Minibinder variants against a cupin type-2 domain-containing protein

This site on a cupin type-2 domain-containing protein from Pseudomonadota poses a problem of mixed chemistry. Its strands and loops present arginines, acidic residues and nonpolar proline and leucine side chains, and a single 85-residue helical minibinder has to accommodate them all.

Target sequence, possibly one domain of the full protein: MPDHVVPIVTLADLPLTEHGNGARYQARAAQIAGRLGLKGLGARLVELPPGKRAWPRHHHYANEELVVILEGQGLWRFGAESRPVRAGDVLGAPAGGPETAHQLENDSDAPLRYLVVSTMHAPDVMGYPDSGKVAIFAGAPPGGDKAARTLEYVGRLGPTAGYWEGEA

Starting binder: MEEMIAEHEKIKAIAEALPDYDSNEMEDFREAINEFDYRVKLININGPTPKALAYLKAVLKAVKKAKKKALKKARADGVPEASLL

Modelled complex:
Amino acid sequence: MPDHVVPIVTLADLPLTEHGNGARYQARAAQIAGRLGLKGLGARLVELPPGKRAWPRHHHYANEELVVILEGQGLWRFGAESRPVRAGDVLGAPAGGPETAHQLENDSDAPLRYLVVSTMHAPDVMGYPDSGKVAIFAGAPPGGDKAARTLEYVGRLGPTAGYWEGEA
Amino acid sequence: MEEMIAEHEKIKAIAEALPDYDSNEMEDFREAINEFDYRVKLININGPTPKALAYLKAVLKAVKKAKKKALKKARADGVPEASLL
């Protein structure tokens, strides 16, 4: 049976599922892109309760993100800056180093709802400045098809080695 | 930037003296410490630029501010070790 005959979703009908970790991270989220048959884009509807964040502050070297605030208000952290944002705002996270590290927080007393869309290039390299971690995902980026992933590494940058070091 | 690294290491030791204390302020402090270390590693890999050094200086200021808030909160929470720092 073809699954691709209806490339339309209604945001209010999406089945939100809980995600979280510890005291700071809690969200309800629903996948969109797969429901529409899209492979080059990731897309999610996200709902943040007051005081919460969905993901750690991070940057991507290979992928871009776009965020559309649908309801509520929050704090957008980007690089060294923080800015209030509200319904109707569109936020961008260009690919790059830690100067593009970003995070959305609901610093209000009401729910924050937003749409997040990303490119899905692989491989991708991510940095997490708040924990000092890096990640390398080959085959599929974060949020992509896990069955296609050929490398998934999360670690910290260690001592460097010369290109020829240890090569004889 | 060697002076900034030395100053940061002294501040980092303060956080390490309270390894089991948890508050929002303490977590902000640990996060700022981690970001400083992360940016130093990237500078060592990519080479210093004026922009990268300016960001590192700004992060050190944030580390100092976060330290002050975390220690104040720890003392208010009655953490005995915080009075020695």

All structures and outcomes here are computed, so they are plausible predictions that no measurement has checked. The starting binder meets the target mainly through helix 2. Each variant carries one binder mutation and is compared with the baseline, the best design so far, which changes only where stated.

1. Y38H ranks far lower than the starting design. Binder Tyr38, on helix 2, hydrogen-bonds to target His59 and rests against target Pro98, Pro129, Gly132 and Val134. With histidine, the binder has no reliable placement. The smaller, more polar ring probably cannot both cover this surface and reach His59.

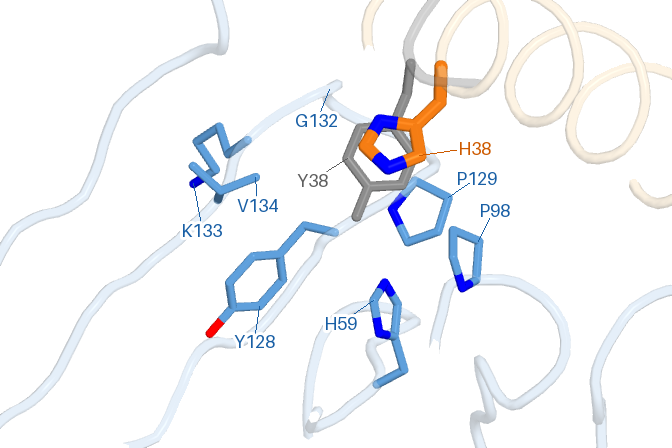
Y38H near target His59, Pro98 and Pro129, with the old side chain gray, the new one orange and target residues blue. Throughout, dashed lines are the polar contacts of just the one model drawn; the description keeps to bonds found in a majority of the models.

2. N34R is predicted to be severely damaging. Binder Asn34, a turn earlier, hydrogen-bonds to the backbone of target Asp130 and lies against that residue and Ser131. The variant's position on the target is uncertain, perhaps because arginine is too long for a spot where a short amide meets the loop.

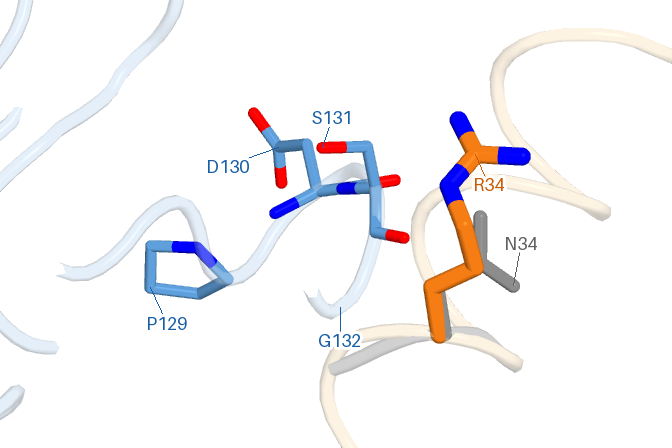
N34R overlaid on the baseline pose, beside target Asp130 and Ser131.

3. E27W underperforms by a wide margin in silico. Binder Glu27 simply leans on target Arg24, yet tryptophan here yields no trustworthy complex. Losing so modest a contact hardly explains the result, although a bulky ring may be difficult to fit beside the arginine.

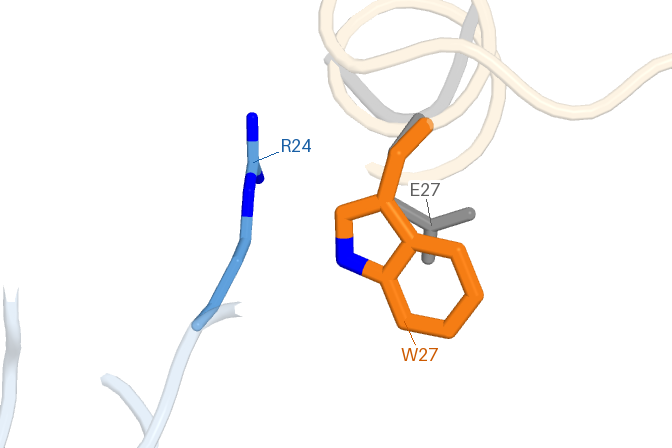
E27W superposed on the baseline, with target Arg24.

4. E35D outperforms the starting design in silico and becomes the baseline. Like the glutamate, binder Asp35 forms a salt bridge with target Arg57, touches target Pro129 and hydrogen-bonds to it backbone to backbone, and sits near the like charge of target Asp130. The differences lie elsewhere: binder Asp28 and Glu31 gain salt bridges to target Arg53, while Glu31 loses its bridge to target Arg24. The shorter acid may let helix 2 settle within reach of Arg53.

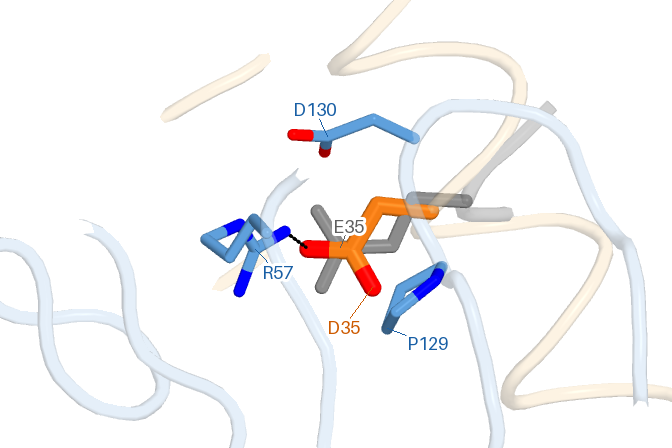
E35D with target Arg57, Pro129 and Asp130.

5. N24M is predicted to bind much worse than the new baseline. Binder Asn24 lies against target Arg24, and with methionine no dependable binding mode emerges. A long nonpolar side chain may suit this charged end of the interface poorly, but the contact alone does not account for so large a drop.

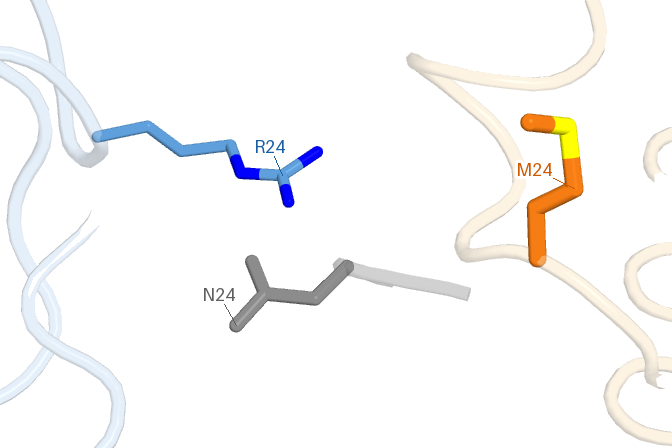
N24M laid onto the baseline pose, next to target Arg24.

6. L42D ranks lower. Binder Leu42 spans target Pro98 and Leu157, whereas aspartate reaches only Pro98. The likely cost is lost nonpolar contact, together with a charge placed where water cannot easily solvate it. Binder Glu31 regains its salt bridge to target Arg24, which does not make up the difference.

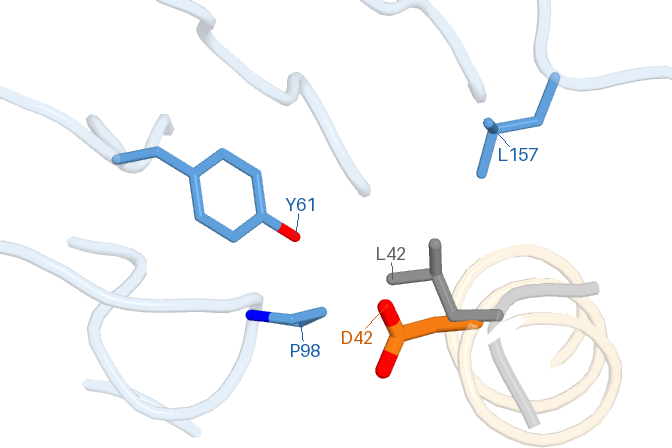
L42D among target Tyr61, Pro98 and Leu157.

7. Y38H, now on the baseline carrying E35D, again underperforms heavily in silico. In this baseline, binder Tyr38 keeps its earlier contacts and also touches target Leu157. The histidine variant cannot be placed with confidence, so the shorter acid at position 35 does not appear to ease the need for tyrosine.

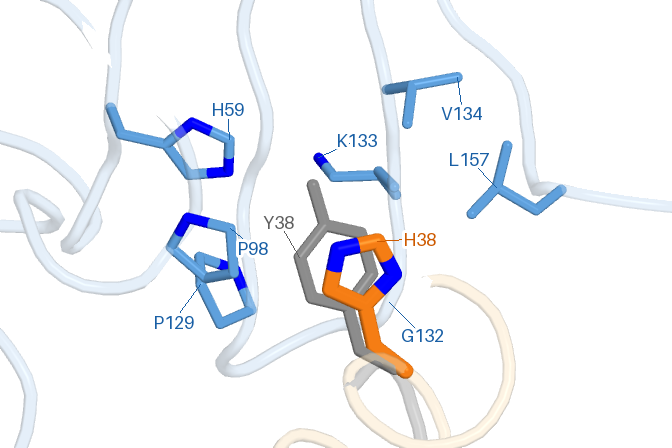
Y38H overlaid on the baseline pose, with target His59, Pro129 and Leu157.

8. Y55R is predicted to be tolerated, with no clear gain. Binder Tyr55, on helix 3, rests on target Glu99, and arginine keeps that contact while adding a salt bridge to it. Binder Glu31 also pairs with target Arg24 again. These ion pairs may only repay the cost of shedding water and giving up the aromatic ring.

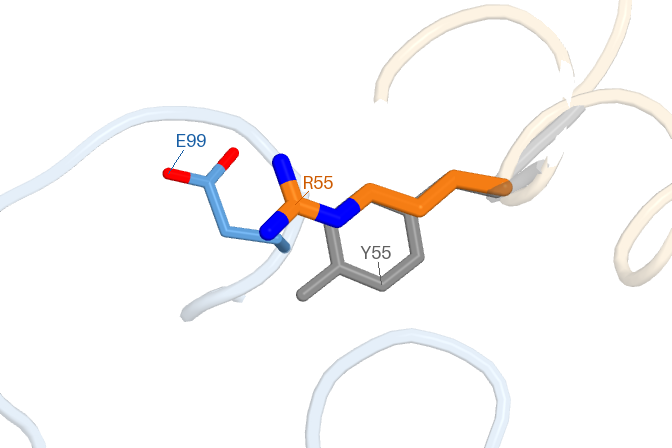
Y55R beside target Glu99.

9. E27Q ranks about level with the baseline. Glutamate and glutamine both only graze target Arg24, and the bridge from binder Glu31 to that arginine returns without evident benefit. The charge at binder position 27 seems dispensable, which points to tryptophan's bulk or nonpolar character as the earlier difficulty.

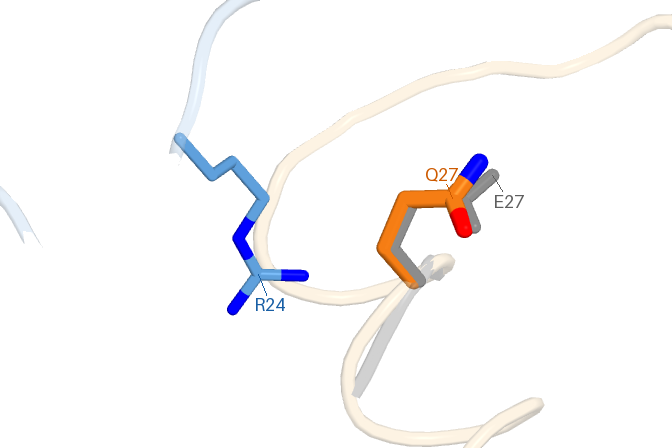
E27Q next to target Arg24.

10. Y38F is predicted to be highly damaging. Phenylalanine retains the ring of binder Tyr38 but lacks the hydroxyl needed for the hydrogen bond to target His59, and no convincing complex results. Since only the hydroxyl differs, this is the clearest sign that ring packing alone is insufficient.

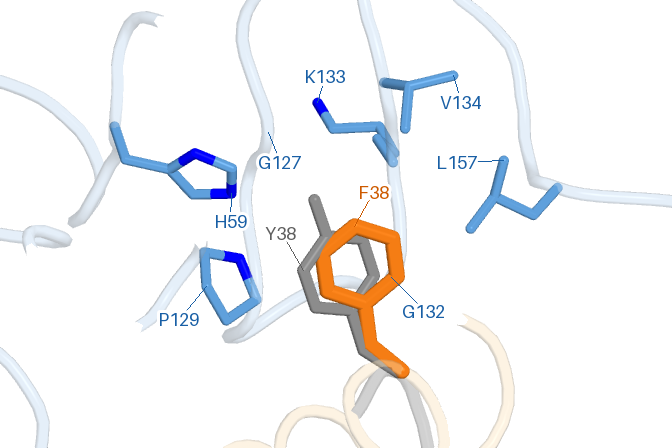
Y38F superposed on the baseline, near target His59, Pro129 and Val134.

11. Y38M ranks far below the baseline. Methionine could in principle mold itself to target Pro98, Pro129 and Leu157, but it supplies neither tyrosine's flat ring nor its hydroxyl. The binder's placement is unresolved, suggesting that this position needs more than a nonpolar filler.

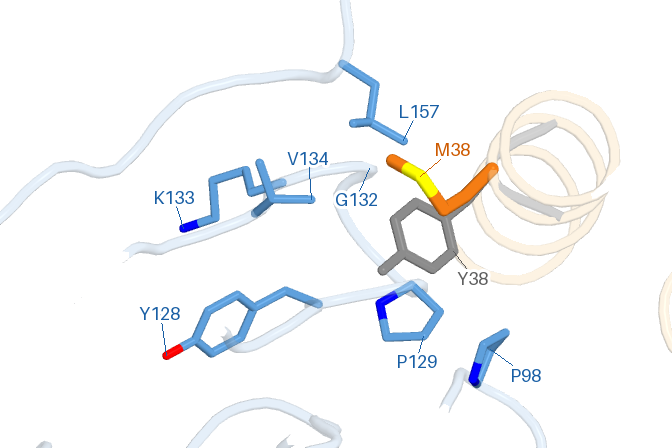
Y38M laid onto the baseline pose, among target Pro98, Pro129 and Leu157.

12. L42I is predicted to bind worse. Isoleucine touches target Pro98 and Leu157 just as leucine does, and binder Glu27 and Glu31 even gain salt bridges to target Arg24, so the contacts leave the loss unexplained. Isoleucine branches closer to the backbone, which may fit the patch less snugly or suit the helix less well.

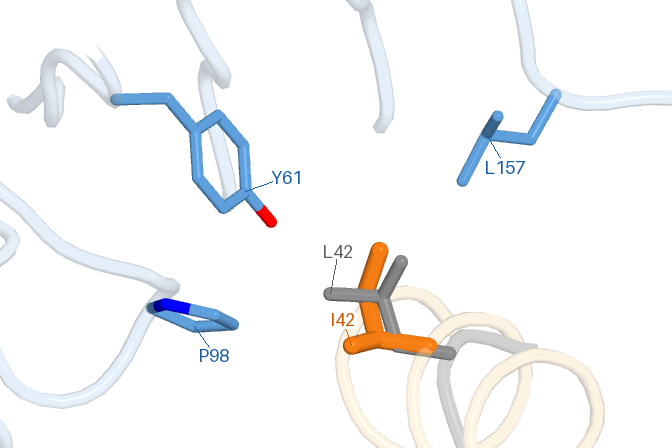
L42I with target Tyr61, Pro98 and Leu157.

13. I45L leaves the ranking essentially unchanged. Binder Ile45 contacts target Leu157 and Thr160, while leucine keeps only Leu157. This position appears less particular about side-chain shape than binder position 42, perhaps because it lies nearer the edge of the interface.

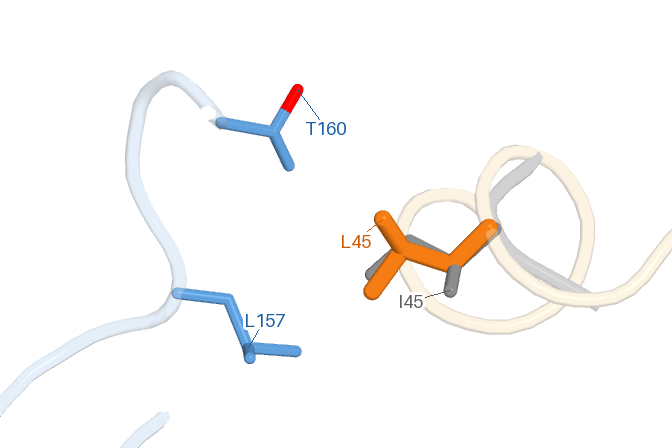
I45L beside target Leu157 and Thr160.

14. E31K underperforms in silico. Binder Glu31 pairs with target Arg53 but also presses against the like-charged target Asp130. Lysine keeps the Asp130 contact and hydrogen-bonds to target Tyr25, and binder Asp35 is no longer close to the charge of Asp130. However, the salt bridge to Arg53 gives way to neighboring positive charges, which probably outweighs that relief.

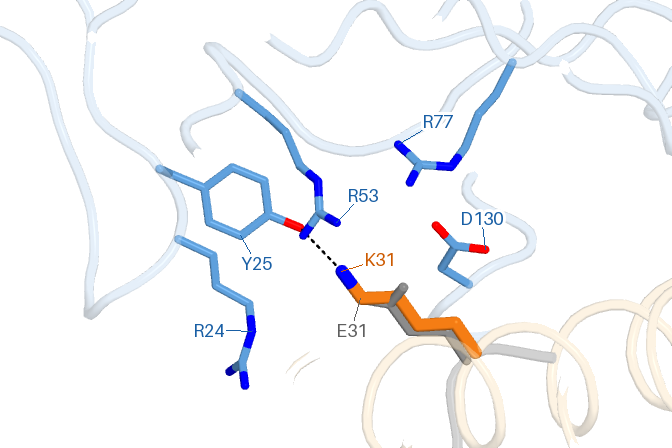
E31K with target Arg24, Tyr25, Arg53 and Asp130.

15. R39N is predicted to be advantageous, and it joins E35D in the baseline. Binder Arg39 touches target Pro98 and hydrogen-bonds to its backbone, but brings a positive charge close to target Arg57. Asparagine stays against Pro98 and loses both the hydrogen bond and the repulsion. Elsewhere, binder Glu31 recovers its bridge to target Arg24, and binder Tyr55 gains a hydrogen bond to the backbone of target Ala80. Removing the charge conflict and improving the seating of helix 3 may both contribute.

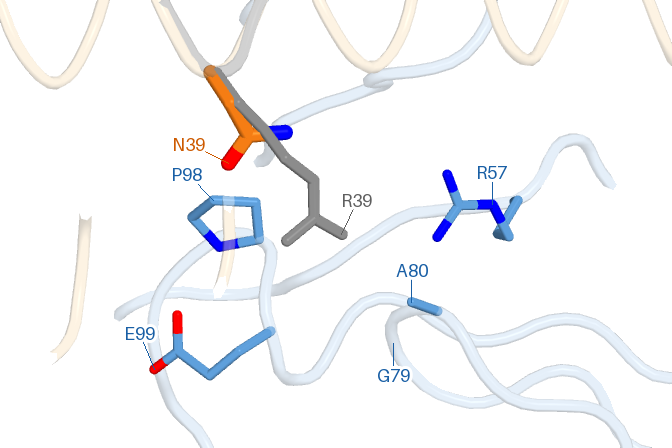
R39N near target Arg57, Ala80 and Pro98.

16. Y38I ranks far lower than the updated baseline. Binder Tyr38 there still hydrogen-bonds to target His59 and lies against target Pro98, Pro129, Gly132 and Leu157. Isoleucine gives no well-defined complex, presumably because a short, branched hydrocarbon reproduces neither the ring's reach nor its polar tip.

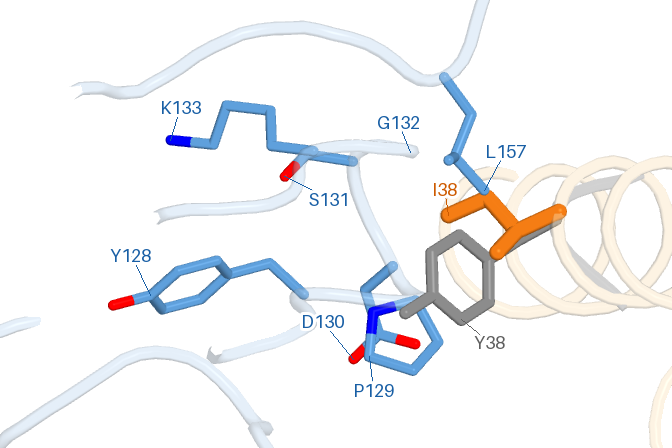
Y38I overlaid on the baseline pose, beside target Pro129, Gly132 and Leu157.

17. N24D performs about the same in silico. Binder Asn24 now only brushes target Arg24, and aspartate makes a backbone hydrogen bond with it but no salt bridge. Taken with the methionine result, this suggests that a small polar residue suits the position, whether charged or not.

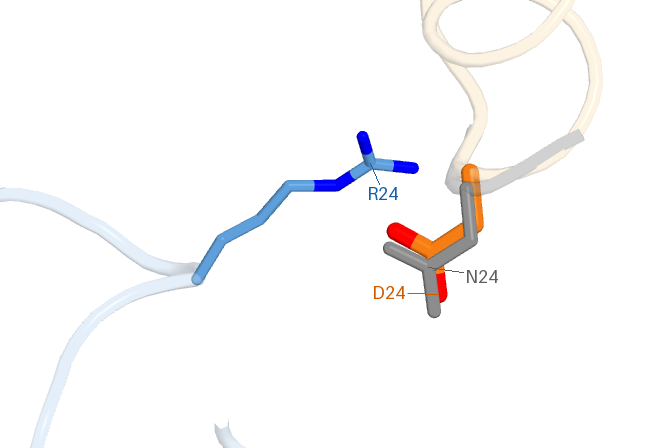
N24D with target Arg24.

18. D28N is predicted to be tolerated, ranking alongside the baseline. The salt bridges from binder Asp28 to target Arg24 and Arg53 become hydrogen bonds to the same residues, and binder Asn24 gains a hydrogen bond to Arg24. A neutral acceptor of similar shape apparently satisfies these arginines about as well as the acid.

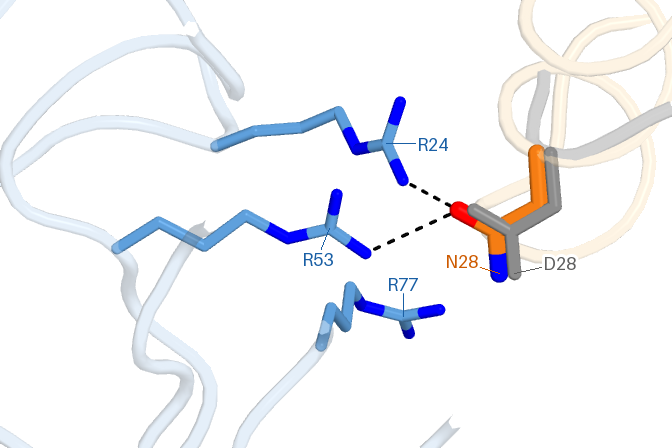
D28N among target Arg24, Arg53 and Arg77.

The best design overall is E35D/R39N, which ranks far higher than the start.

Final binder: MEEMIAEHEKIKAIAEALPDYDSNEMEDFREAINDFDYNVKLININGPTPKALAYLKAVLKAVKKAKKKALKKARADGVPEASLL

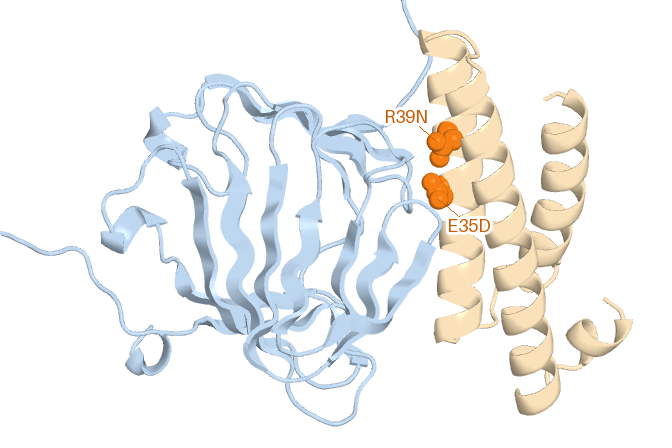
The final complex, with the target pale blue, the binder pale orange and the E35D/R39N side chains as orange spheres.

The predictions favor a helix anchored by tyrosine at binder position 38, with its ring against target Pro98 and Pro129 and its hydroxyl at target His59. Histidine, phenylalanine, methionine and isoleucine all rank far lower there. Nearby, binder position 42 prefers leucine over isoleucine or aspartate for covering target Pro98 and Leu157, and position 34 strongly prefers asparagine over arginine beside the backbone of target Asp130.

Toward the target's arginines, the predictions favor acids and small amides on the binder: aspartate at 35 facing Arg57, glutamate at 31 facing Arg24 and Arg53, aspartate or asparagine at 28, and asparagine at 39. Binder Lys41 hydrogen-bonds to the backbone of target Leu157, but its importance is untested. Binder positions 24, 27 and 45 accept conservative mutations, and 55 accepts arginine, though an extra salt bridge does not by itself raise the ranking. The changes to avoid are any replacement of Tyr38, positive charge at 31, 34 or 39, and large nonpolar side chains at 24 or 27.